# Side-chain substitutions in a nanobody against Xylella fastidiosa single-stranded DNA-binding protein

The target is a single-stranded DNA-binding protein from the bacterium Xylella fastidiosa, and the sequence used here may represent one domain of it. The site considered is a surface of strands and their adjoining loops, and the binder is a nanobody (VHH).

Target sequence: MSIVRVKDTVLIERSVNTKMGPQVFREQRASVVMGGAYETVFNLKLGTDPLYFTGDYLIHPDSYGTDDYGNLVLRRIKLISLSSALKEFASKESVSLVSSKVA

Starting nanobody: QVQLQESGGGLVQPGGSLRLSCAASGFILGDYSISWVRQAPEKGLEWVSTIIYNGARTYYKDSVKGRFTVSRDNAKNTLYLQMNSLKPEDAAQYYCARIIPENVDEDLDEPDLRGQGTQVTVSS

Folding the sequences together gives this model.
């Protein structure tokens, strides 16, 4: 199960001077929770998004795309909170599940 | 489909003004630092200006400081370059260029994305 964990709210600005001009990128430290007890640390690219609060997240579907051959690829990673995703999903399922007859 | 499209070029006399537009589709401009670059005939690509992802910092080539202003309208997903006090040496094909954070280093000399450009001609 691919859970992304955010443990702090520290903005990392990565500055680069290029031949195309100076560039500044916003990043935040996160980790992917692997099977077993492993976590793999990475820098999440924020763009103009606000920093994520600490917590556990799923990878938002907008992170995925397809290449020219129809393969699923991971593009820019975006996160959705685990609690928000489960709450939204459970809300829809509850409406669907309540419709049974009482007899 | 991601795309950049420049417009607003034209013919202007020395001392005149133009406003260039760079419309983005398929992605959010505010996620990226965007540069204006230009190319005159028989010359290489020349950096002009950069606006960083949140618009709080803008950078200019020394020769255009005080004359050019870069800005962004997030609602229209469009970048602008206001060019005042134009000089003959400003005549060039102008491009907006997206640079992605995954592949950037000091030797980067090609953008991830640019449009077809818009021509600025300065003549009396």
């Amino acid at each position: 199960m691919s859970i992304v964990r955010v443990k702090d709210t520290v903005l990392i600005e990565r500055s680069v001077n290029t031949k195309m001009g100076p560039q500044v990128f916003r990043e935040q430290r996160a980790s992917v929770v692997m099977g077993g007890a492993y976590e793999t640390v990475f820098n999440l690219k924020l763009g103009t998004d606000p920093l994520y609060f600490t917590g556990d997240y799923l990878i938002h579907p907008d992170s995925y795309g397809t290449d020219d051959y129809g393969n699923l690829v991971l593009r820019r990673i975006k996160l959705i909170s685990l609690s928000s995703a489960l709450k939204e999903f459970a809300s829809k399922e509850s409406v669907s599940l309540v419709s049974s007859k009482v007899a | 489909q991601v795309q950049l499209q420049e417009s607003g070029g034209g013919l202007v006399q020395p001392g005149g003004s133009l406003r260039l537009s760079c419309a983005a589709s398929g992605f959010i401009l505010g996620d990226y630092s965007i540069s204006w670059v230009r190319q005159a005939p028989e010359k290489g690509l020349e950096w002009v200006s950069t606006i960083i992802y949140n618009g709080a910092r803008t950078y200019y080539k020394d020769s255009v400081k005080g004359r050019f202003t870069v800005s962004r309208d997030n609602a229209k997903n469009t970048l602008y370059l206001q060019m005042n006090s134009l000089k003959p040496e400003d005549a060039a094909q102008y491009y907006c260029a997206r640079i992605i954070p995954e592949n950037v280093d000091e030797d980067l000399d090609e953008p991830d994305l640019r449009g077809q450009g818009t021509q600025v001609t300065v003549s009396s």

Both chains are numbered sequentially, so nanobody positions follow no antibody numbering scheme. Most of the site lies between target residues E13 and E27, where two strands flank the loop from T18 to G21. K45, G47, T48 and R76 complete it.

All structures and binding outcomes described here come from computation, and none has been measured. Each variant is built on the current lead, initially the starting nanobody, and is compared with it.

## S to W at position 35

This CDR1 substitution is predicted to weaken binding, and it is not kept. Tryptophan needs far more room than serine, but neither the starting nanobody nor the variant can be placed reliably on the target, so no particular contact or clash explains the result.

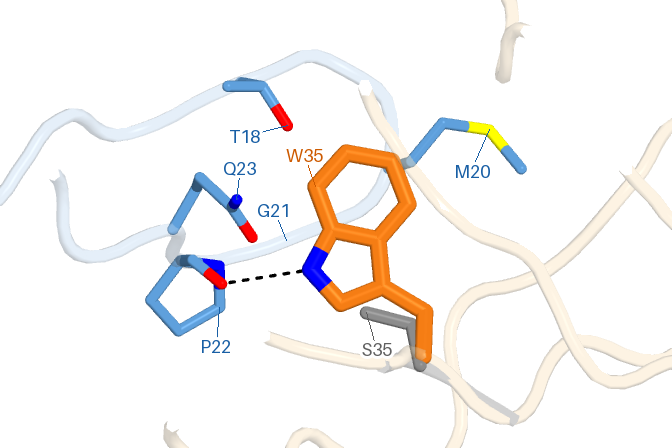
S to W at position 35, with the earlier binder overlaid on the variant's pose, showing the old side chain in gray, the new one in orange and target residues T18 and M20 to Q23 in blue. In every panel, a dashed line is a polar contact in that particular model; a bond that most other predictions lack is treated as absent in the text.

## Y to V at position 53

Placing valine at this CDR2 position is predicted to weaken binding, so tyrosine stays. The substitution exchanges a broad aromatic ring and its hydroxyl for a short, branched side chain. Both modelled complexes are too uncertain to show whether either feature matters.

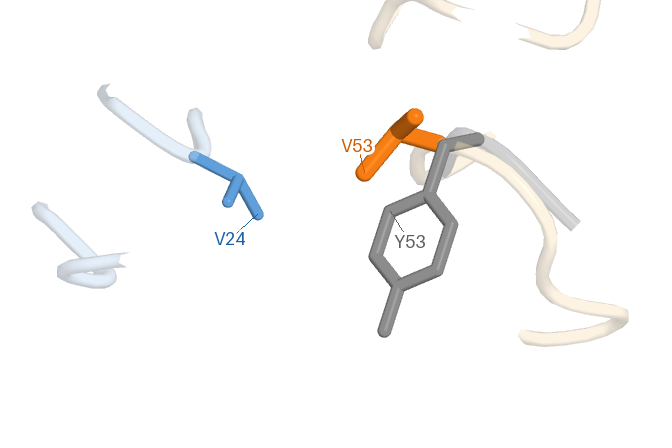
Y to V at position 53 near target V24, with the earlier binder overlaid on the variant's pose.

## I to M at position 52 and Y to H at position 59

Together, these CDR2 substitutions are predicted to weaken binding, and neither is carried forward. Methionine is more flexible than isoleucine, and histidine is smaller and more polar than tyrosine. Their effects cannot be separated, and there is no trustworthy pose in which to examine them.

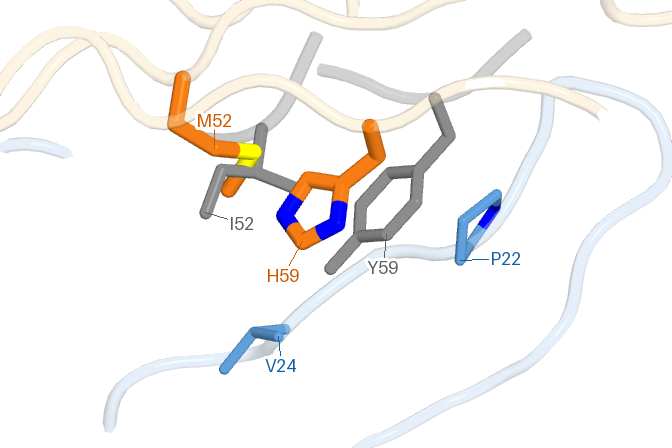
I to M at position 52 and Y to H at position 59, with target P22 and V24.

## T to Y at position 50 and I to L at position 99

This variant, altered in CDR2 and CDR3 respectively, is predicted to weaken binding. One substitution adds considerable bulk, while the other moves the branch point of a hydrophobic side chain. The binder's placement remains unresolved, leaving the cause open, and the starting nanobody is still the current lead.

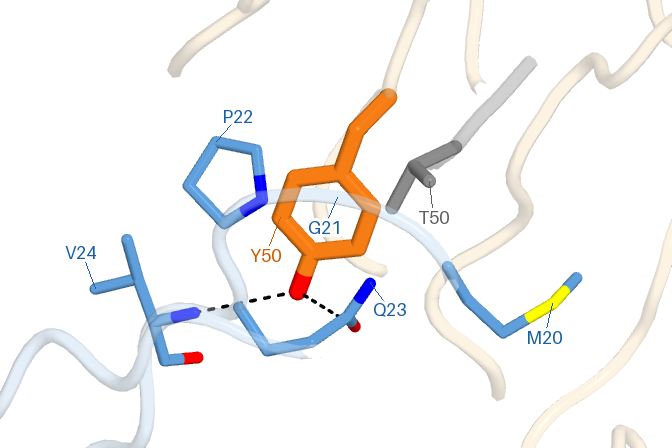
T to Y at position 50, with target residues M20 to V24.

## E to V at position 106

Predicted binding is about the same after this CDR3 substitution. Replacing a negative charge with a small hydrophobic group does not give the nanobody a well-defined position on the target, and glutamate is retained.

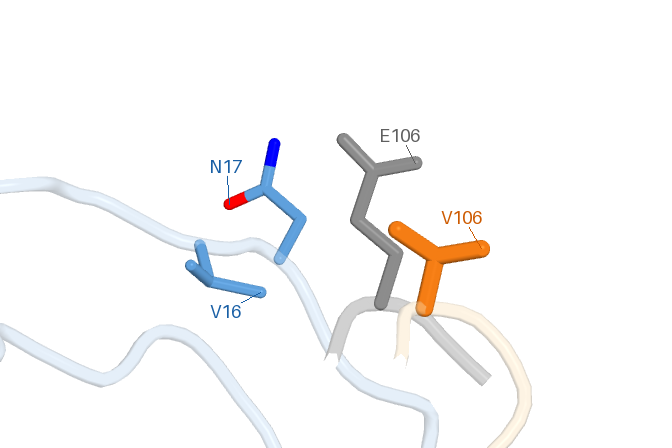
E to V at position 106 near target V16 and N17, with the earlier binder overlaid on the variant's pose.

## P to L at position 101

Leucine at this CDR3 position is predicted to leave binding essentially unchanged. It releases proline's restraint on the backbone while keeping the side chain nonpolar. The complex is uncertain with either residue, and the substitution is not adopted.

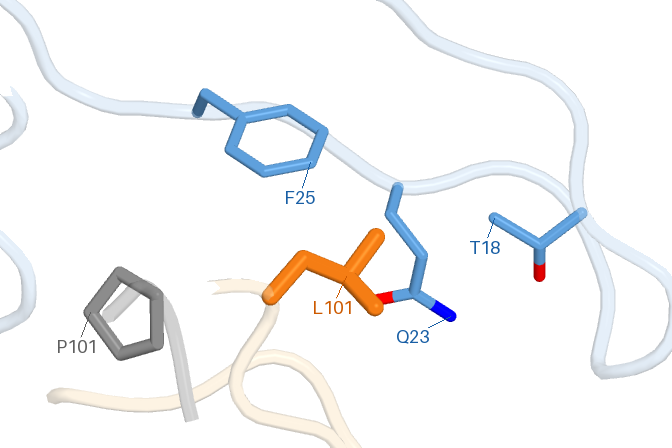
P to L at position 101 near target T18, Q23 and F25, with the earlier binder overlaid on the variant's pose.

## S to N at position 33

This CDR1 substitution is predicted to strengthen binding greatly, and the variant becomes the current lead. With serine the nanobody has no dependable pose, whereas with asparagine it takes up a defined one. Binder N33 forms hydrogen bonds to target Q23 and to the backbone of target V24.

Asparagine reaches farther than serine, and its amide offers separate donor and acceptor groups. A reasonable inference is that these directional bonds fix CDR1 against the target strand and help align the rest of the binding surface.

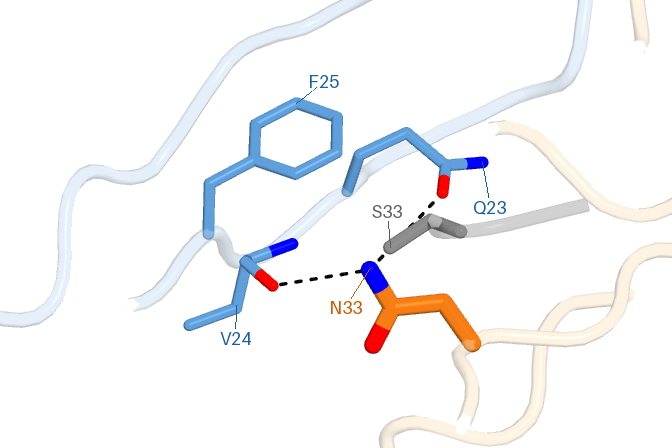
S to N at position 33, with target Q23, V24 and F25.

## I to T at position 99

Threonine at this CDR3 position is predicted to weaken binding, and isoleucine is kept. Both side chains rest against target M20 and Q23. Threonine adds a hydrogen bond to Q23, and binder T50 gains one to the backbone of target M20.

The contacts alone therefore do not explain the decline. One possibility is that a smaller, polar side chain suits the nonpolar methionine less well, at a cost the extra hydrogen bonds do not repay.

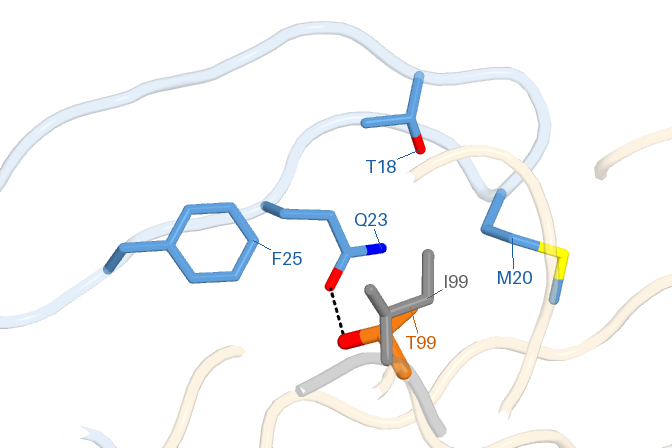
I to T at position 99, with target T18, M20, Q23 and F25.

## I to V at position 99

With valine here, predicted binding holds about level, and the current lead stands. Valine preserves isoleucine's contacts with target M20 and Q23. It has nearly the shape of threonine, with a methyl group in place of the hydroxyl, so the comparison suggests that threonine's drawback is polarity more than size.

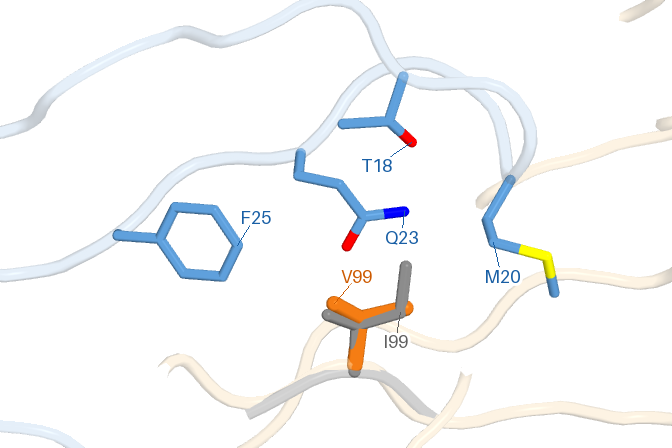
I to V at position 99, with target T18, M20, Q23 and F25.

## N to I at position 33 and P to R at position 111

This pair of CDR1 and CDR3 substitutions is predicted to weaken binding severely and is discarded. In the current lead, N33 makes hydrogen bonds to target Q23 and the V24 backbone, while P111 lies against target M20. The variant can no longer be positioned with confidence.

Isoleucine's side chain cannot form hydrogen bonds, and arginine brings a long, charged group to a nonpolar contact. Either change, or both, could be responsible.

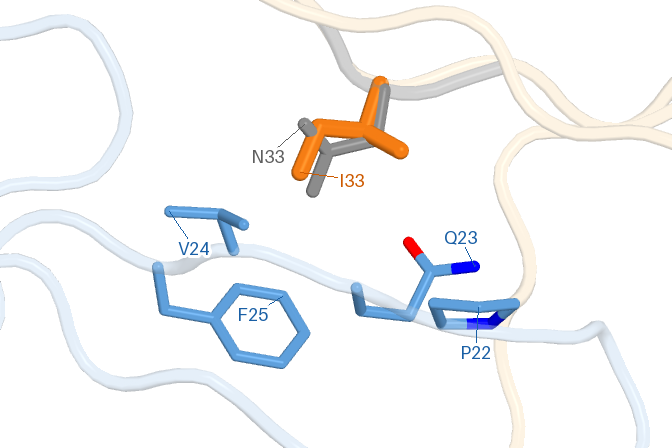
N to I at position 33 near target residues P22 to F25, with the variant overlaid on the earlier design's pose.

## P to E at position 101

Introducing glutamate at this point in CDR3 is predicted to strengthen binding, and the variant takes over as the current lead. Proline contacts only target F25. Glutamate keeps that contact, extends to target E27 and K45, and forms a salt bridge with target R14.

Elsewhere, binder V104 settles against target V16, T18 and F25. Binder L108 leaves F25, and hydrogen bonds are lost from binder N33 to target Q23 and from binder D109 to the backbone of target K19. Pairing with R14 is a plausible source of the gain, apparently enough to offset the like charge of nearby E27, although the rearranged loop contacts may also contribute.

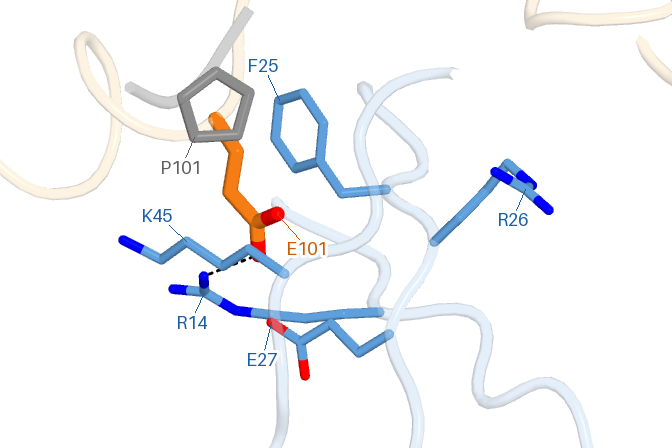
P to E at position 101, with target R14, F25, R26, E27 and K45.

## N to L at position 33 and D to W at position 105

Combined, these substitutions in CDR1 and CDR3 are predicted to weaken binding sharply, so the current lead is unchanged. Beforehand, N33 touches target Q23 and forms a hydrogen bond to the V24 backbone, and D105 makes salt bridges with target R14 and K45. Afterwards, no reliable pose remains.

Leucine is close to asparagine in size but lacks its amide, and tryptophan replaces a compact negative charge with a large neutral ring system. Both remove chemistry that complements the target, and the loss cannot be assigned to one alone.

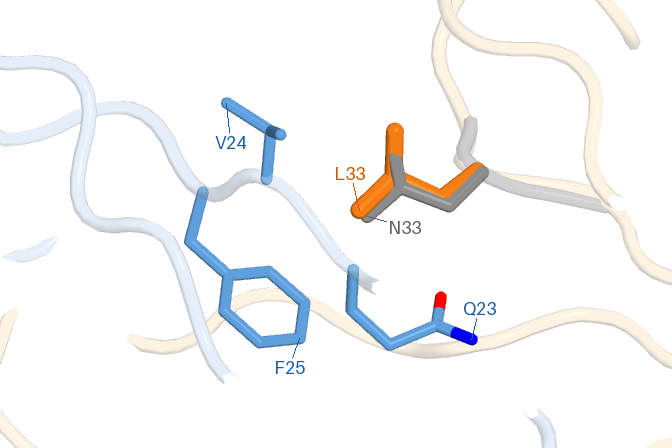
N to L at position 33 near target Q23, V24 and F25, with the variant overlaid on the earlier design's pose.

## Y to H at position 32 and N to G at position 54

These substitutions, in CDR1 and CDR2, are jointly predicted to strengthen binding, and both pass into the current lead. Binder Y32 leans on target T48, whereas H32 has no consistent target contact. N54 has none either, and G54 only grazes T48.

The new interactions come from neighbouring binder residues. D31 gains a hydrogen bond to target T48, N33 recovers its bond to target Q23, and I52 comes into contact with Q23. Binder Y53 gives up a hydrogen bond to target E13 and its contact with V24. The smaller residues may let the two loops seat more favorably, but the benefit can be credited only to the pair.

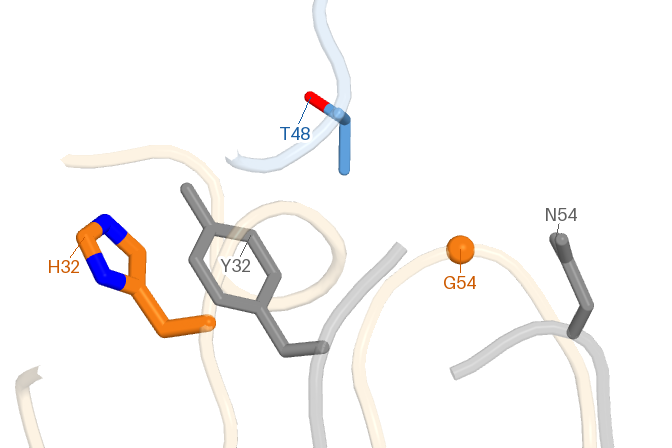
Y to H at position 32 and N to G at position 54, with target T48.

## I to V at position 99, alongside H32, G54 and E101

In this background, the CDR3 substitution is predicted to make little difference to binding, and isoleucine remains. Both residues again meet target M20 and Q23, which supports the view that isoleucine's extra carbon contributes little here.

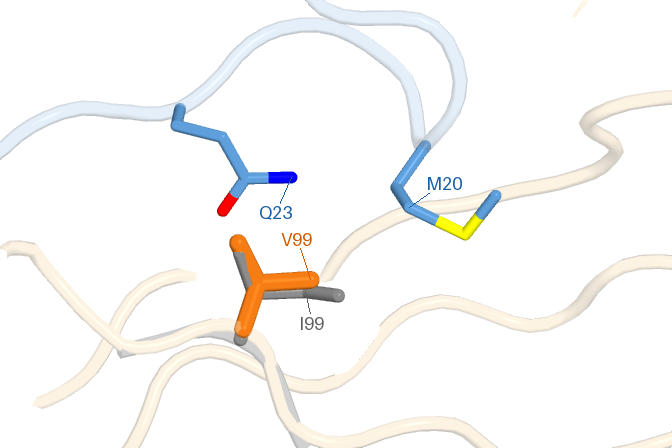
I to V at position 99, with target M20 and Q23.

## E to L at position 101

Exchanging this CDR3 glutamate for leucine is predicted to weaken binding, and the substitution is rejected. Leucine still touches target F25 and K45, but the salt bridge with R14 and the contact with E27 disappear.

The effects spread to the other loops. Binder D31 loses its hydrogen bond to target T48, and binder Y53 loses its contact with F25 and its bond to the R26 backbone. In exchange, Y53 bonds to target E13, while binder N33 and T50 gain packing against target Q23 and P22 respectively. Leucine also fails to improve on proline in the starting nanobody, so the results suggest that this position benefits from negative charge beyond any nonpolar contact.

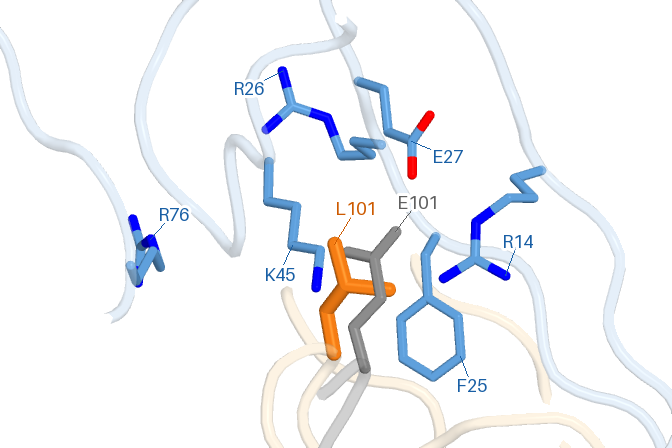
E to L at position 101, with target R14, F25, R26, E27, K45 and R76.

## I to T at position 52 and Y to F at position 59

This double substitution in CDR2 is predicted to weaken binding and is not retained. I52 spans target Q23 and V24, whereas threonine reaches only V24. Y59 covers target P22 and V24, whereas phenylalanine meets only P22. Thinner coverage of this strand probably accounts for the decline, although the share of each substitution is unknown.

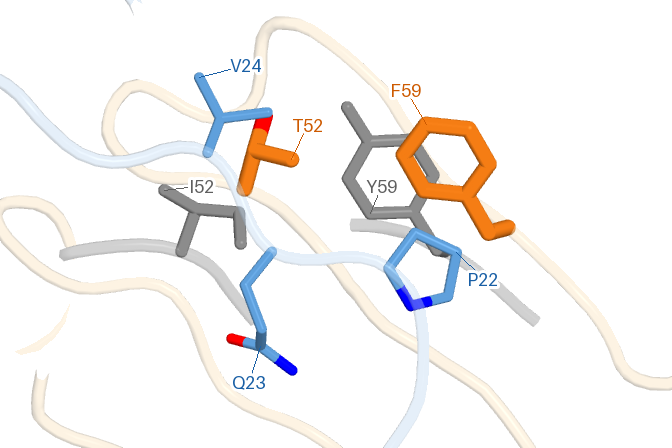
I to T at position 52 and Y to F at position 59, with target P22, Q23 and V24.

## The resulting design

The best design of the series carries Y to H at position 32, S to N at position 33, N to G at position 54 and P to E at position 101. Together these are predicted to strengthen binding greatly over the starting nanobody, and the interface is modelled with confidence.

Resulting sequence: QVQLQESGGGLVQPGGSLRLSCAASGFILGDHNISWVRQAPEKGLEWVSTIIYGGARTYYKDSVKGRFTVSRDNAKNTLYLQMNSLKPEDAAQYYCARIIEENVDEDLDEPDLRGQGTQVTVSS

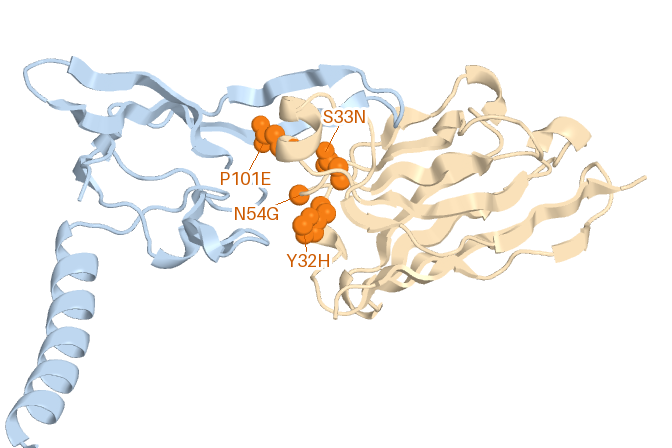
The whole complex, with the target in pale blue, the nanobody in pale orange and the side chains that differ from the start as orange spheres.

## What the target asks of a binder

Along the target strand from P22 to R26, the predictions favor hydrogen bonding flanked by large hydrophobic or aromatic side chains. Asparagine at binder position 33, bonded to target Q23 and the V24 backbone, has the clearest support. Binder I52, Y53 and Y59 cover the same strand, and every variant that alters them is predicted to bind more weakly.

Around target M20, the models favor nonpolar contact from binder I99, P111 and framework W47, with valine about as suitable as isoleucine at position 99. The small hydroxyl residues S35 and T50 of the binder form hydrogen bonds to the M20 backbone.

Opposite the target's basic residues, the predictions favor an acidic CDR3. Binder E101 pairs with target R14, D105 with R14 and K45, and E102 with R76, although of these only position 101 is tested alone. In CDR2, R57 supplies the reverse pairing with target E13.

The predictions argue against tryptophan at binder position 35, valine at 53, threonine at 99 and leucine in place of E101. The steepest predicted losses come from hydrophobic replacements of N33 combined with substitution of P111 or D105, so the cautious choice is to preserve all three residues.